The target is the CUB domain of blastula protease 10 from Paracentrotus lividus.

Target sequence: CGGSFGGTQGRVATPNYPNNYDNDLECVYVIEVEIGRRVELDFIDFVLEDETNCRWDSLSINLGDGIKIDMKMCGREYPAASLVSIGNNMELTLISDRSVTDRGFMADYRAI

Starting minibinder sequence: HYRFTAADIQFLRSLVDVAADPEFSAEEIEAVRDAQITRLELARQSRSPEVRELADRFEALLDEARRRAQ

Here is the predicted structure of the unmutated complex.
Amino acid sequence: CGGSFGGTQGRVATPNYPNNYDNDLECVYVIEVEIGRRVELDFIDFVLEDETNCRWDSLSINLGDGIKIDMKMCGREYPAASLVSIGNNMELTLISDRSVTDRGFMADYRAI
Amino acid sequence: HYRFTAADIQFLRSLVDVAADPEFSAEEIEAVRDAQITRLELARQSRSPEVRELADRFEALLDEARRRAQ
Repeated sequence: CGGSFGGTQGRVATPNYPNNYDNDLECVYVIEVEIGRRVELDFIDFVLEDETNCRWDSLSINLGDGIKIDMKMCGREYPAASLVSIGNNMELTLISDRSVTDRGFMADYRAI
Repeated sequence: HYRFTAADIQFLRSLVDVAADPEFSAEEIEAVRDAQITRLELARQSRSPEVRELADRFEALLDEARRRAQ
């Protein structure tokens, strides 16, 4: 699950979307666009197991370029505004624990 | 139609944390600002005092970092 994504636009989603993702996942999505451009990510749907500190299931988003801005998400709320990478790459890490899943996420990205 | 969700507010807090961290240079914080310029502009126009304060705090911390770099 996960993988490497490039080009000028694309779509990333949890395995099985819109069906529930599996337990015990660690999926790493590496998005890399042309040097000099940035990754703009927009969520279309997002539903992970909800927990106050996202200790069970989570999606972490690293905005790249060695700057430690990580966004850790779970539940049903996602940013309304686009997430924009610092450089030409962005990394998403989906973690699911041993129980309780939901339909996951779907997001579009593009080079800007 | 634009509204700041709880995730948006958490992200704004993360931006403030980066700007406040002495490990980051003014140049690095400016790169973060440039990437998030649309979000920061929307935050300054929000009806929420909390959201507006976070955006203002980020800018103040970047200004402070710029002064230290000189």

All structures and effects described here are predicted by computation, and none has been measured in an experiment.

## Step 1: A6S

A6S, in the binder's first helix, leaves predicted binding essentially unchanged. The backbone at this position already hydrogen-bonds to target E77, and serine adds a side-chain bond to the same residue. That bond may do little more than replace one with water. The starting design remains the template, the best design so far on which each step builds.

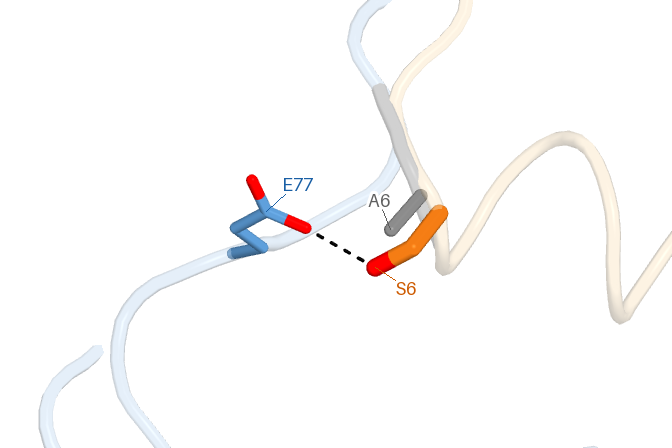
A6S beside target E77, with the old side chain in gray, the new one in orange and the target in blue. These views use one predicted model apiece and draw its polar contacts as dashes; the text goes by what most predictions agree on, which may be fewer bonds.

## Step 2: F24Y+A31R

F24Y+A31R gives a predicted gain. In the loop between the binder's helices, Y24 keeps the ring contact with target I67 and adds a hydrogen bond to the backbone of K68. In the second helix, A31 only grazes target R38 and I86, whereas arginine reaches D65 and forms a salt bridge. Binder A35 also comes to rest against target R38. Either new polar contact could explain the gain, and both mutations enter the template.

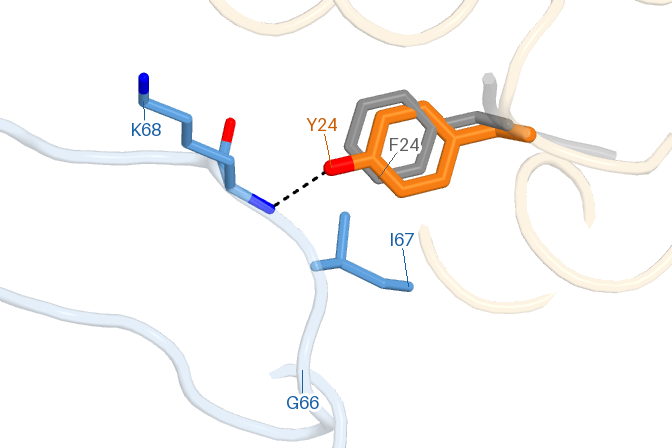
F24Y with target G66, I67 and K68.

## Step 3: L15I

Predicted affinity holds about level with L15I. Leucine and isoleucine both lie against target I69 from the first helix, so this hydrophobic contact seems indifferent to where the side chain branches. The template keeps L15.

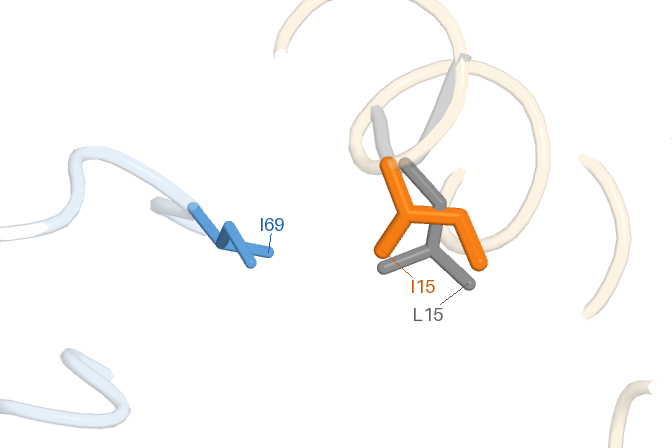
L15I next to target I69.

## Step 4: D34E+R39I

With D34E+R39I, both in the second helix, predicted affinity increases. D34 hardly reaches target R38, while the longer glutamate forms a salt bridge with it. At binder position 39, arginine's hydrogen bonds to the backbone of target A81 and S82 are lost, and isoleucine rests against A81. The gain may come from the charge pair, from a nonpolar side chain that is cheaper to remove from water, or from both. The pair is carried forward.

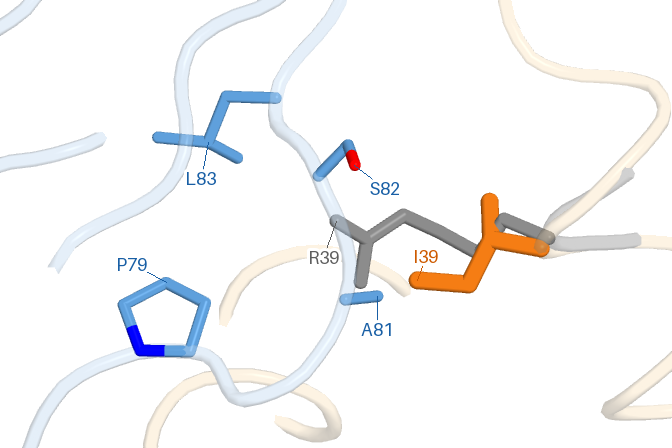
R39I with target P79, A81, S82 and L83.

## Step 5: R31W+A35Y

R31W+A35Y brings a large predicted loss. In the template's second helix, R31 pairs with target D65, and A35 sits against target R38 and I86. The variant cannot be placed reliably on the target, so its contacts are unknown. Tryptophan cannot supply the salt bridge, and tyrosine may be too large for the space that alanine occupies. Neither mutation is kept.

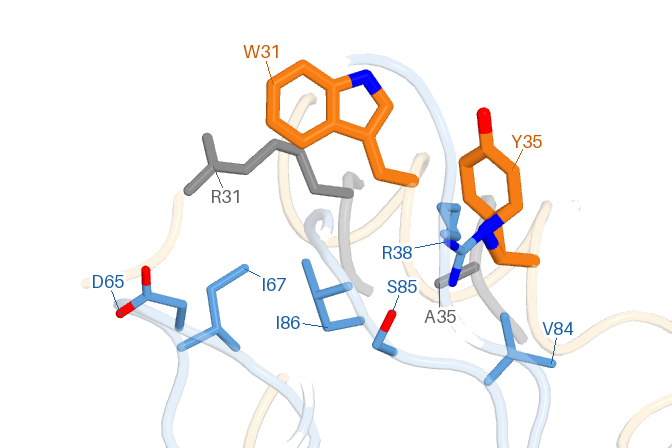
R31W+A35Y among target R38, D65, I67 and V84 to I86.

## Step 6: Y2F

The predicted effect of Y2F is positive. In the binder's N-terminal loop, tyrosine lies on target A80 and A81 and hydrogen-bonds to the backbone of A81. Phenylalanine keeps the packing and gives up the bond, so the contacts alone do not explain the gain. Possibly the hydroxyl costs more to desolvate than its bond returns. F2 joins the template.

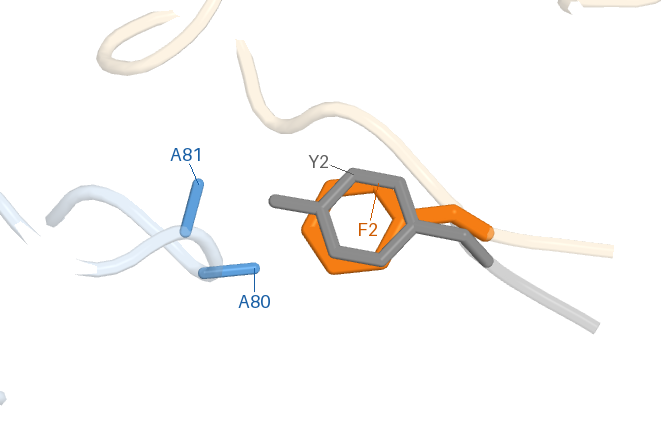
Y2F beside target A80 and A81.

## Step 7: A7W+A35M

Predicted binding is sharply reduced by A7W+A35M, and the template stands. A7, in the first helix, normally meets target Y78 and P79, while A35 meets target R38 and I86. No dependable binding geometry emerges for the variant. Enlarging a closely packed alanine can hold the rest of a helix away from its partner, but either site could be responsible here.

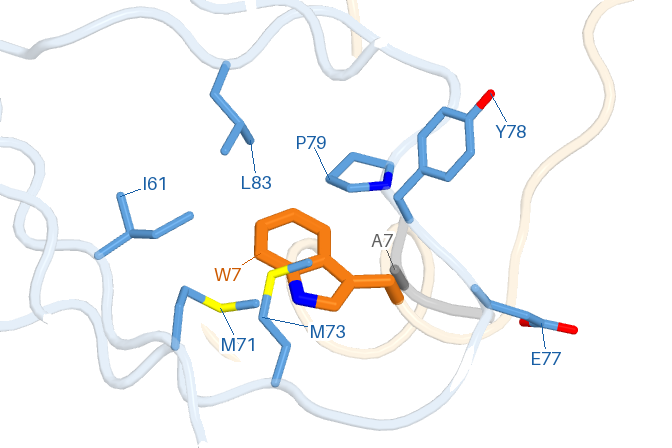
A7W with nearby target residues, including M71, M73, Y78 and P79.

## Step 8: D8F+Y24W

D8F+Y24W has a strongly negative predicted effect and is set aside. In the template's first helix, D8 lies against target P79 and A80 and hydrogen-bonds to the backbone of A80 and A81. Binder Y24 engages target I67 and the backbone of K68. The variant's placement is uncertain, but it lacks both the carboxylate and the hydroxyl that suit these backbone contacts, a plausible cause of the loss.

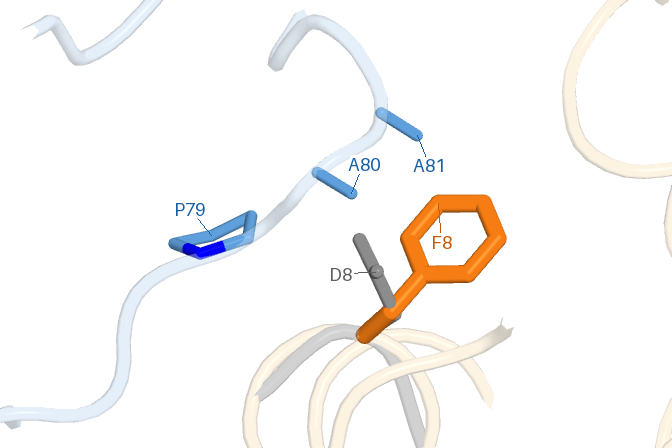
D8F near target P79, A80 and A81, with the variant laid onto the template's pose.

## Step 9: Q10H+A35L

Predicted affinity is far lower with Q10H+A35L, and neither mutation is retained. From the first helix, Q10 touches target M71 and hydrogen-bonds to the backbone of K72. Histidine may not reproduce the reach of that flexible amide, and leucine at binder position 35 may crowd target R38 and I86. With no trustworthy model of this complex, both explanations remain inferences.

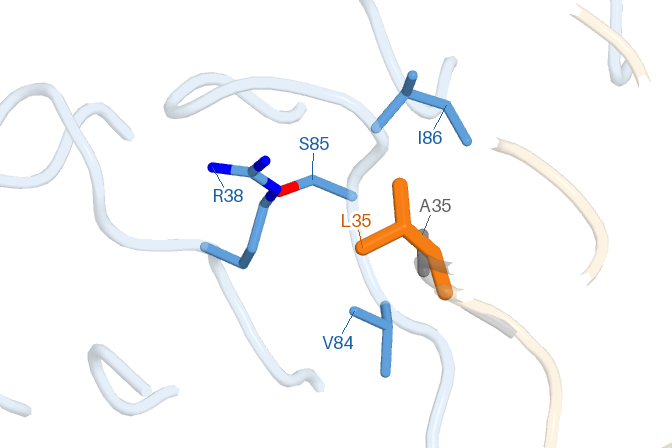
A35L with target R38, V84, S85 and I86.

## Step 10: D8G+A35L

D8G+A35L causes a large predicted loss, leaving the template as it is. Again the binder has no well-defined position on the target. Glycine removes the side chain that bonds to the backbone of target A80 and A81, and it may also loosen the first helix. The recurrence of A35L suggests crowding near target I86, although its effect is not separated from that of D8G.

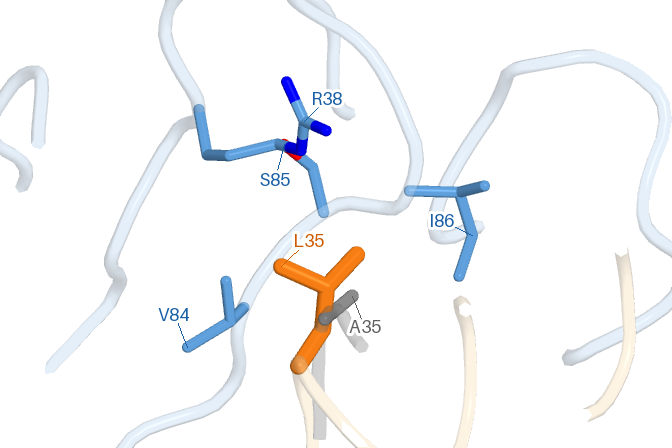
A35L in this variant, beside target R38 and V84 to I86.

## Step 11: A7M+R44L

Predicted binding is about unchanged by A7M+R44L. Methionine keeps alanine's contacts with target Y78 and P79 and extends to M71, M73 and E77. Meanwhile binder Q10 loses its hydrogen bond to the backbone of target K72, which may offset the extra packing. Position 44, in the second helix, makes no lasting contact with the target as either arginine or leucine. The pair is not adopted.

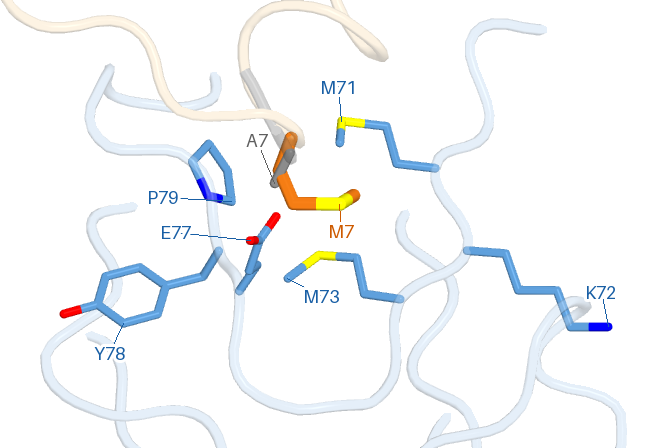
A7M among target M71 to M73 and E77 to P79.

## Step 12: D17N+E34D

The predicted effect of D17N+E34D is neutral, so the template keeps D17 and E34. Neither aspartate nor asparagine at position 17, in the first helix, engages the target consistently. In the current template E34 only brushes target R38, as does the aspartate that replaces it. The salt bridge of step 4 thus appears dispensable, which hints, without proof, that R39I matters more to that gain.

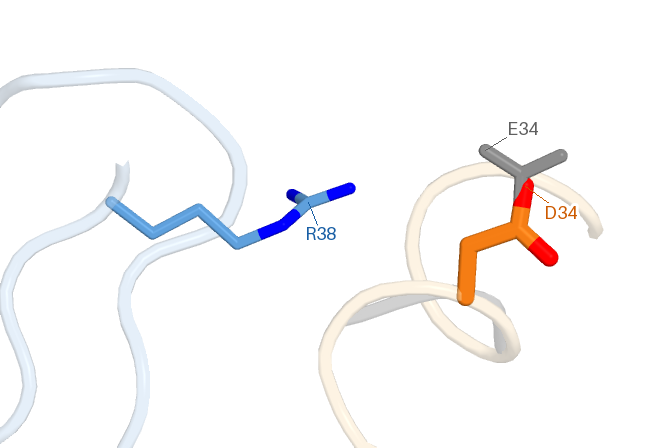
E34D next to target R38.

## Step 13: V18W+A35W

Predicted affinity decreases steeply with V18W+A35W, and the pair is dropped. V18, in the first helix, fits against target I67 and I69, and binder A35 against target R38 and I86. Tryptophan is hydrophobic enough for such neighbors but much larger than either original residue. The variant yields no reliable arrangement, so overpacking at one or both sites is a likely reading that contacts cannot confirm.

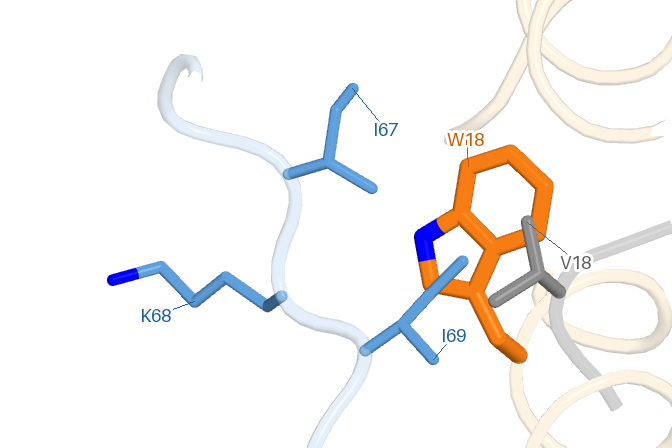
V18W with target I67, K68 and I69.

## Step 14: P22E+R31A

P22E+R31A reduces predicted binding. Position 22, in the binder's connecting loop, has no persistent target contact before or after. Alanine at position 31 gives up the salt bridge with target D65 and merely skims R38 and I86. The lost charge pair is the simplest explanation and agrees with step 2, though replacing proline could also alter the loop. The template retains P22 and R31.

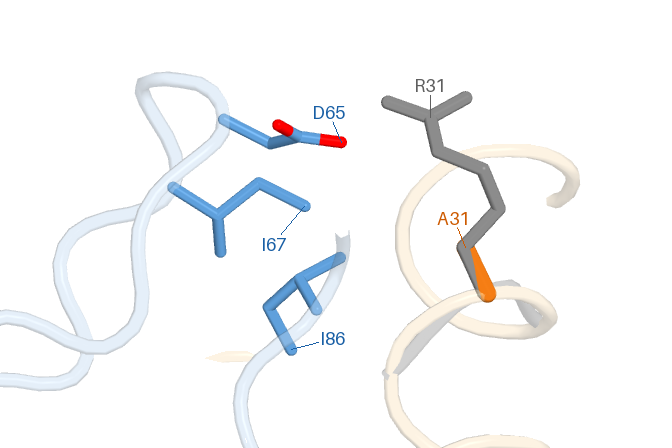
R31A with target D65, I67 and I86.

## Step 15: A7M

On its own, A7M produces no clear predicted gain or loss. As in step 11, methionine spreads beyond target Y78 and P79 to M71, M73 and E77, while the bond from binder Q10 to target K72 disappears. It is therefore unlikely that R44L masks a benefit in that step. A7 stays in the template.

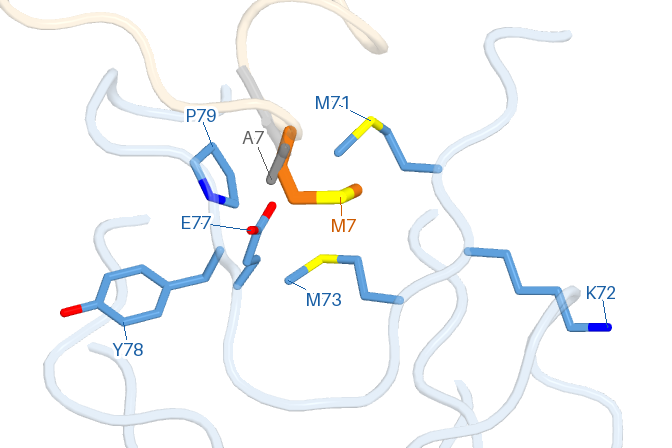
A7M alone, with target M71 to M73 and E77 to P79.

## Step 16: Q10R+F11R

Predicted binding is greatly reduced by Q10R+F11R. In the template's first helix, F11 nestles among target L63, I69, M71 and L83. Arginine keeps M71 and L83 and hydrogen-bonds to the backbone of target A81 and S82, but loses L63 and I69. Binder V18 also parts from target I69.

At position 10, glutamine's hold on target M71 and the K72 backbone gives way to glancing contacts with D70, K72 and M73. Placing a charge in a hydrophobic patch is probably costly, though Q10R may share in the loss. Neither mutation is carried forward.

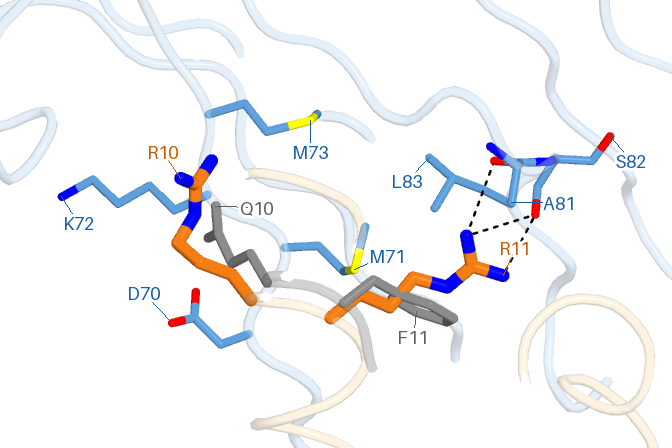
Q10R+F11R with target D70 to M73 and A81 to L83.

## Step 17: A7I

A7I leaves predicted affinity much the same and is not kept. Isoleucine adds target M73 and E77 to alanine's contacts with Y78 and P79, while binder Q10 again loses its bond to the backbone of target K72. Like methionine, it appears to trade one interaction for another.

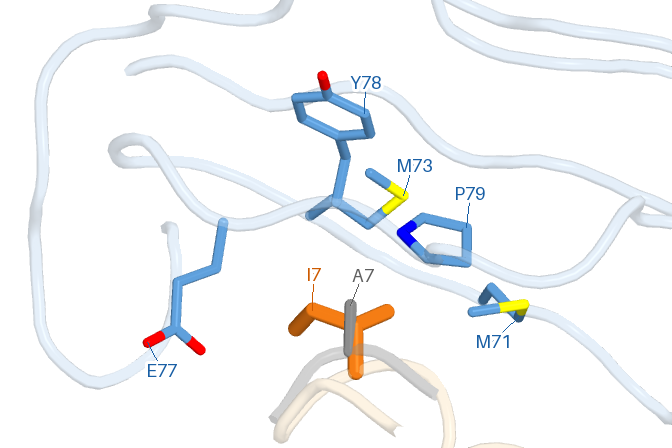
A7I with target M71, M73, E77, Y78 and P79.

## What the predictions favor

The best design overall is the template from step 6, which carries Y2F+F24Y+A31R+D34E+R39I. Its predicted binding is much improved over the start, and its interface is modelled with confidence.

Final sequence: HFRFTAADIQFLRSLVDVAADPEYSAEEIERVREAQITILELARQSRSPEVRELADRFEALLDEARRRAQ

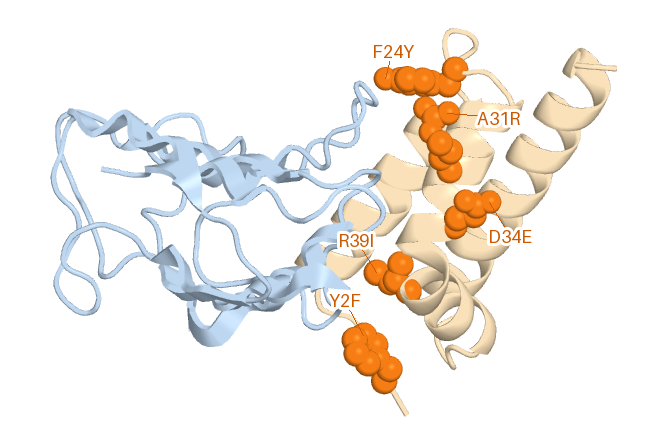
The final complex, with the target in pale blue, the binder in pale orange and the side chains that differ from the start as orange spheres.

The predictions favor a hydrophobic center, with binder F11 on target L63, I69, M71 and L83. Beside it, the binder's aliphatic L15, V18 and V32 together cover target I67, I69 and I86, and isoleucine serves equally at position 15. Near target A80 and A81, phenylalanine is preferred to tyrosine at binder position 2, and isoleucine appears suitable at 39.

Around this center, the favored design pairs a positive side chain, R31, with target D65. It also hydrogen-bonds to the target's backbone: binder T5 to Y78, D8 to A80 and A81, Q10 to K72, Y24 to K68, and Q36 to V84. An added hydrogen bond at binder position 6 or broader packing at 7 offers no clear predicted gain, and either acidic residue seems acceptable at 34.

The predictions argue against placing a charge at binder position 11, removing D8 or R31, and enlarging A35. Every variant with a larger residue at 35 shows a large predicted loss, as do those with tryptophan at 7, 18 or 24, or with Q10 replaced. All these warnings come from paired mutations, but the most consistent is to keep position 35 small.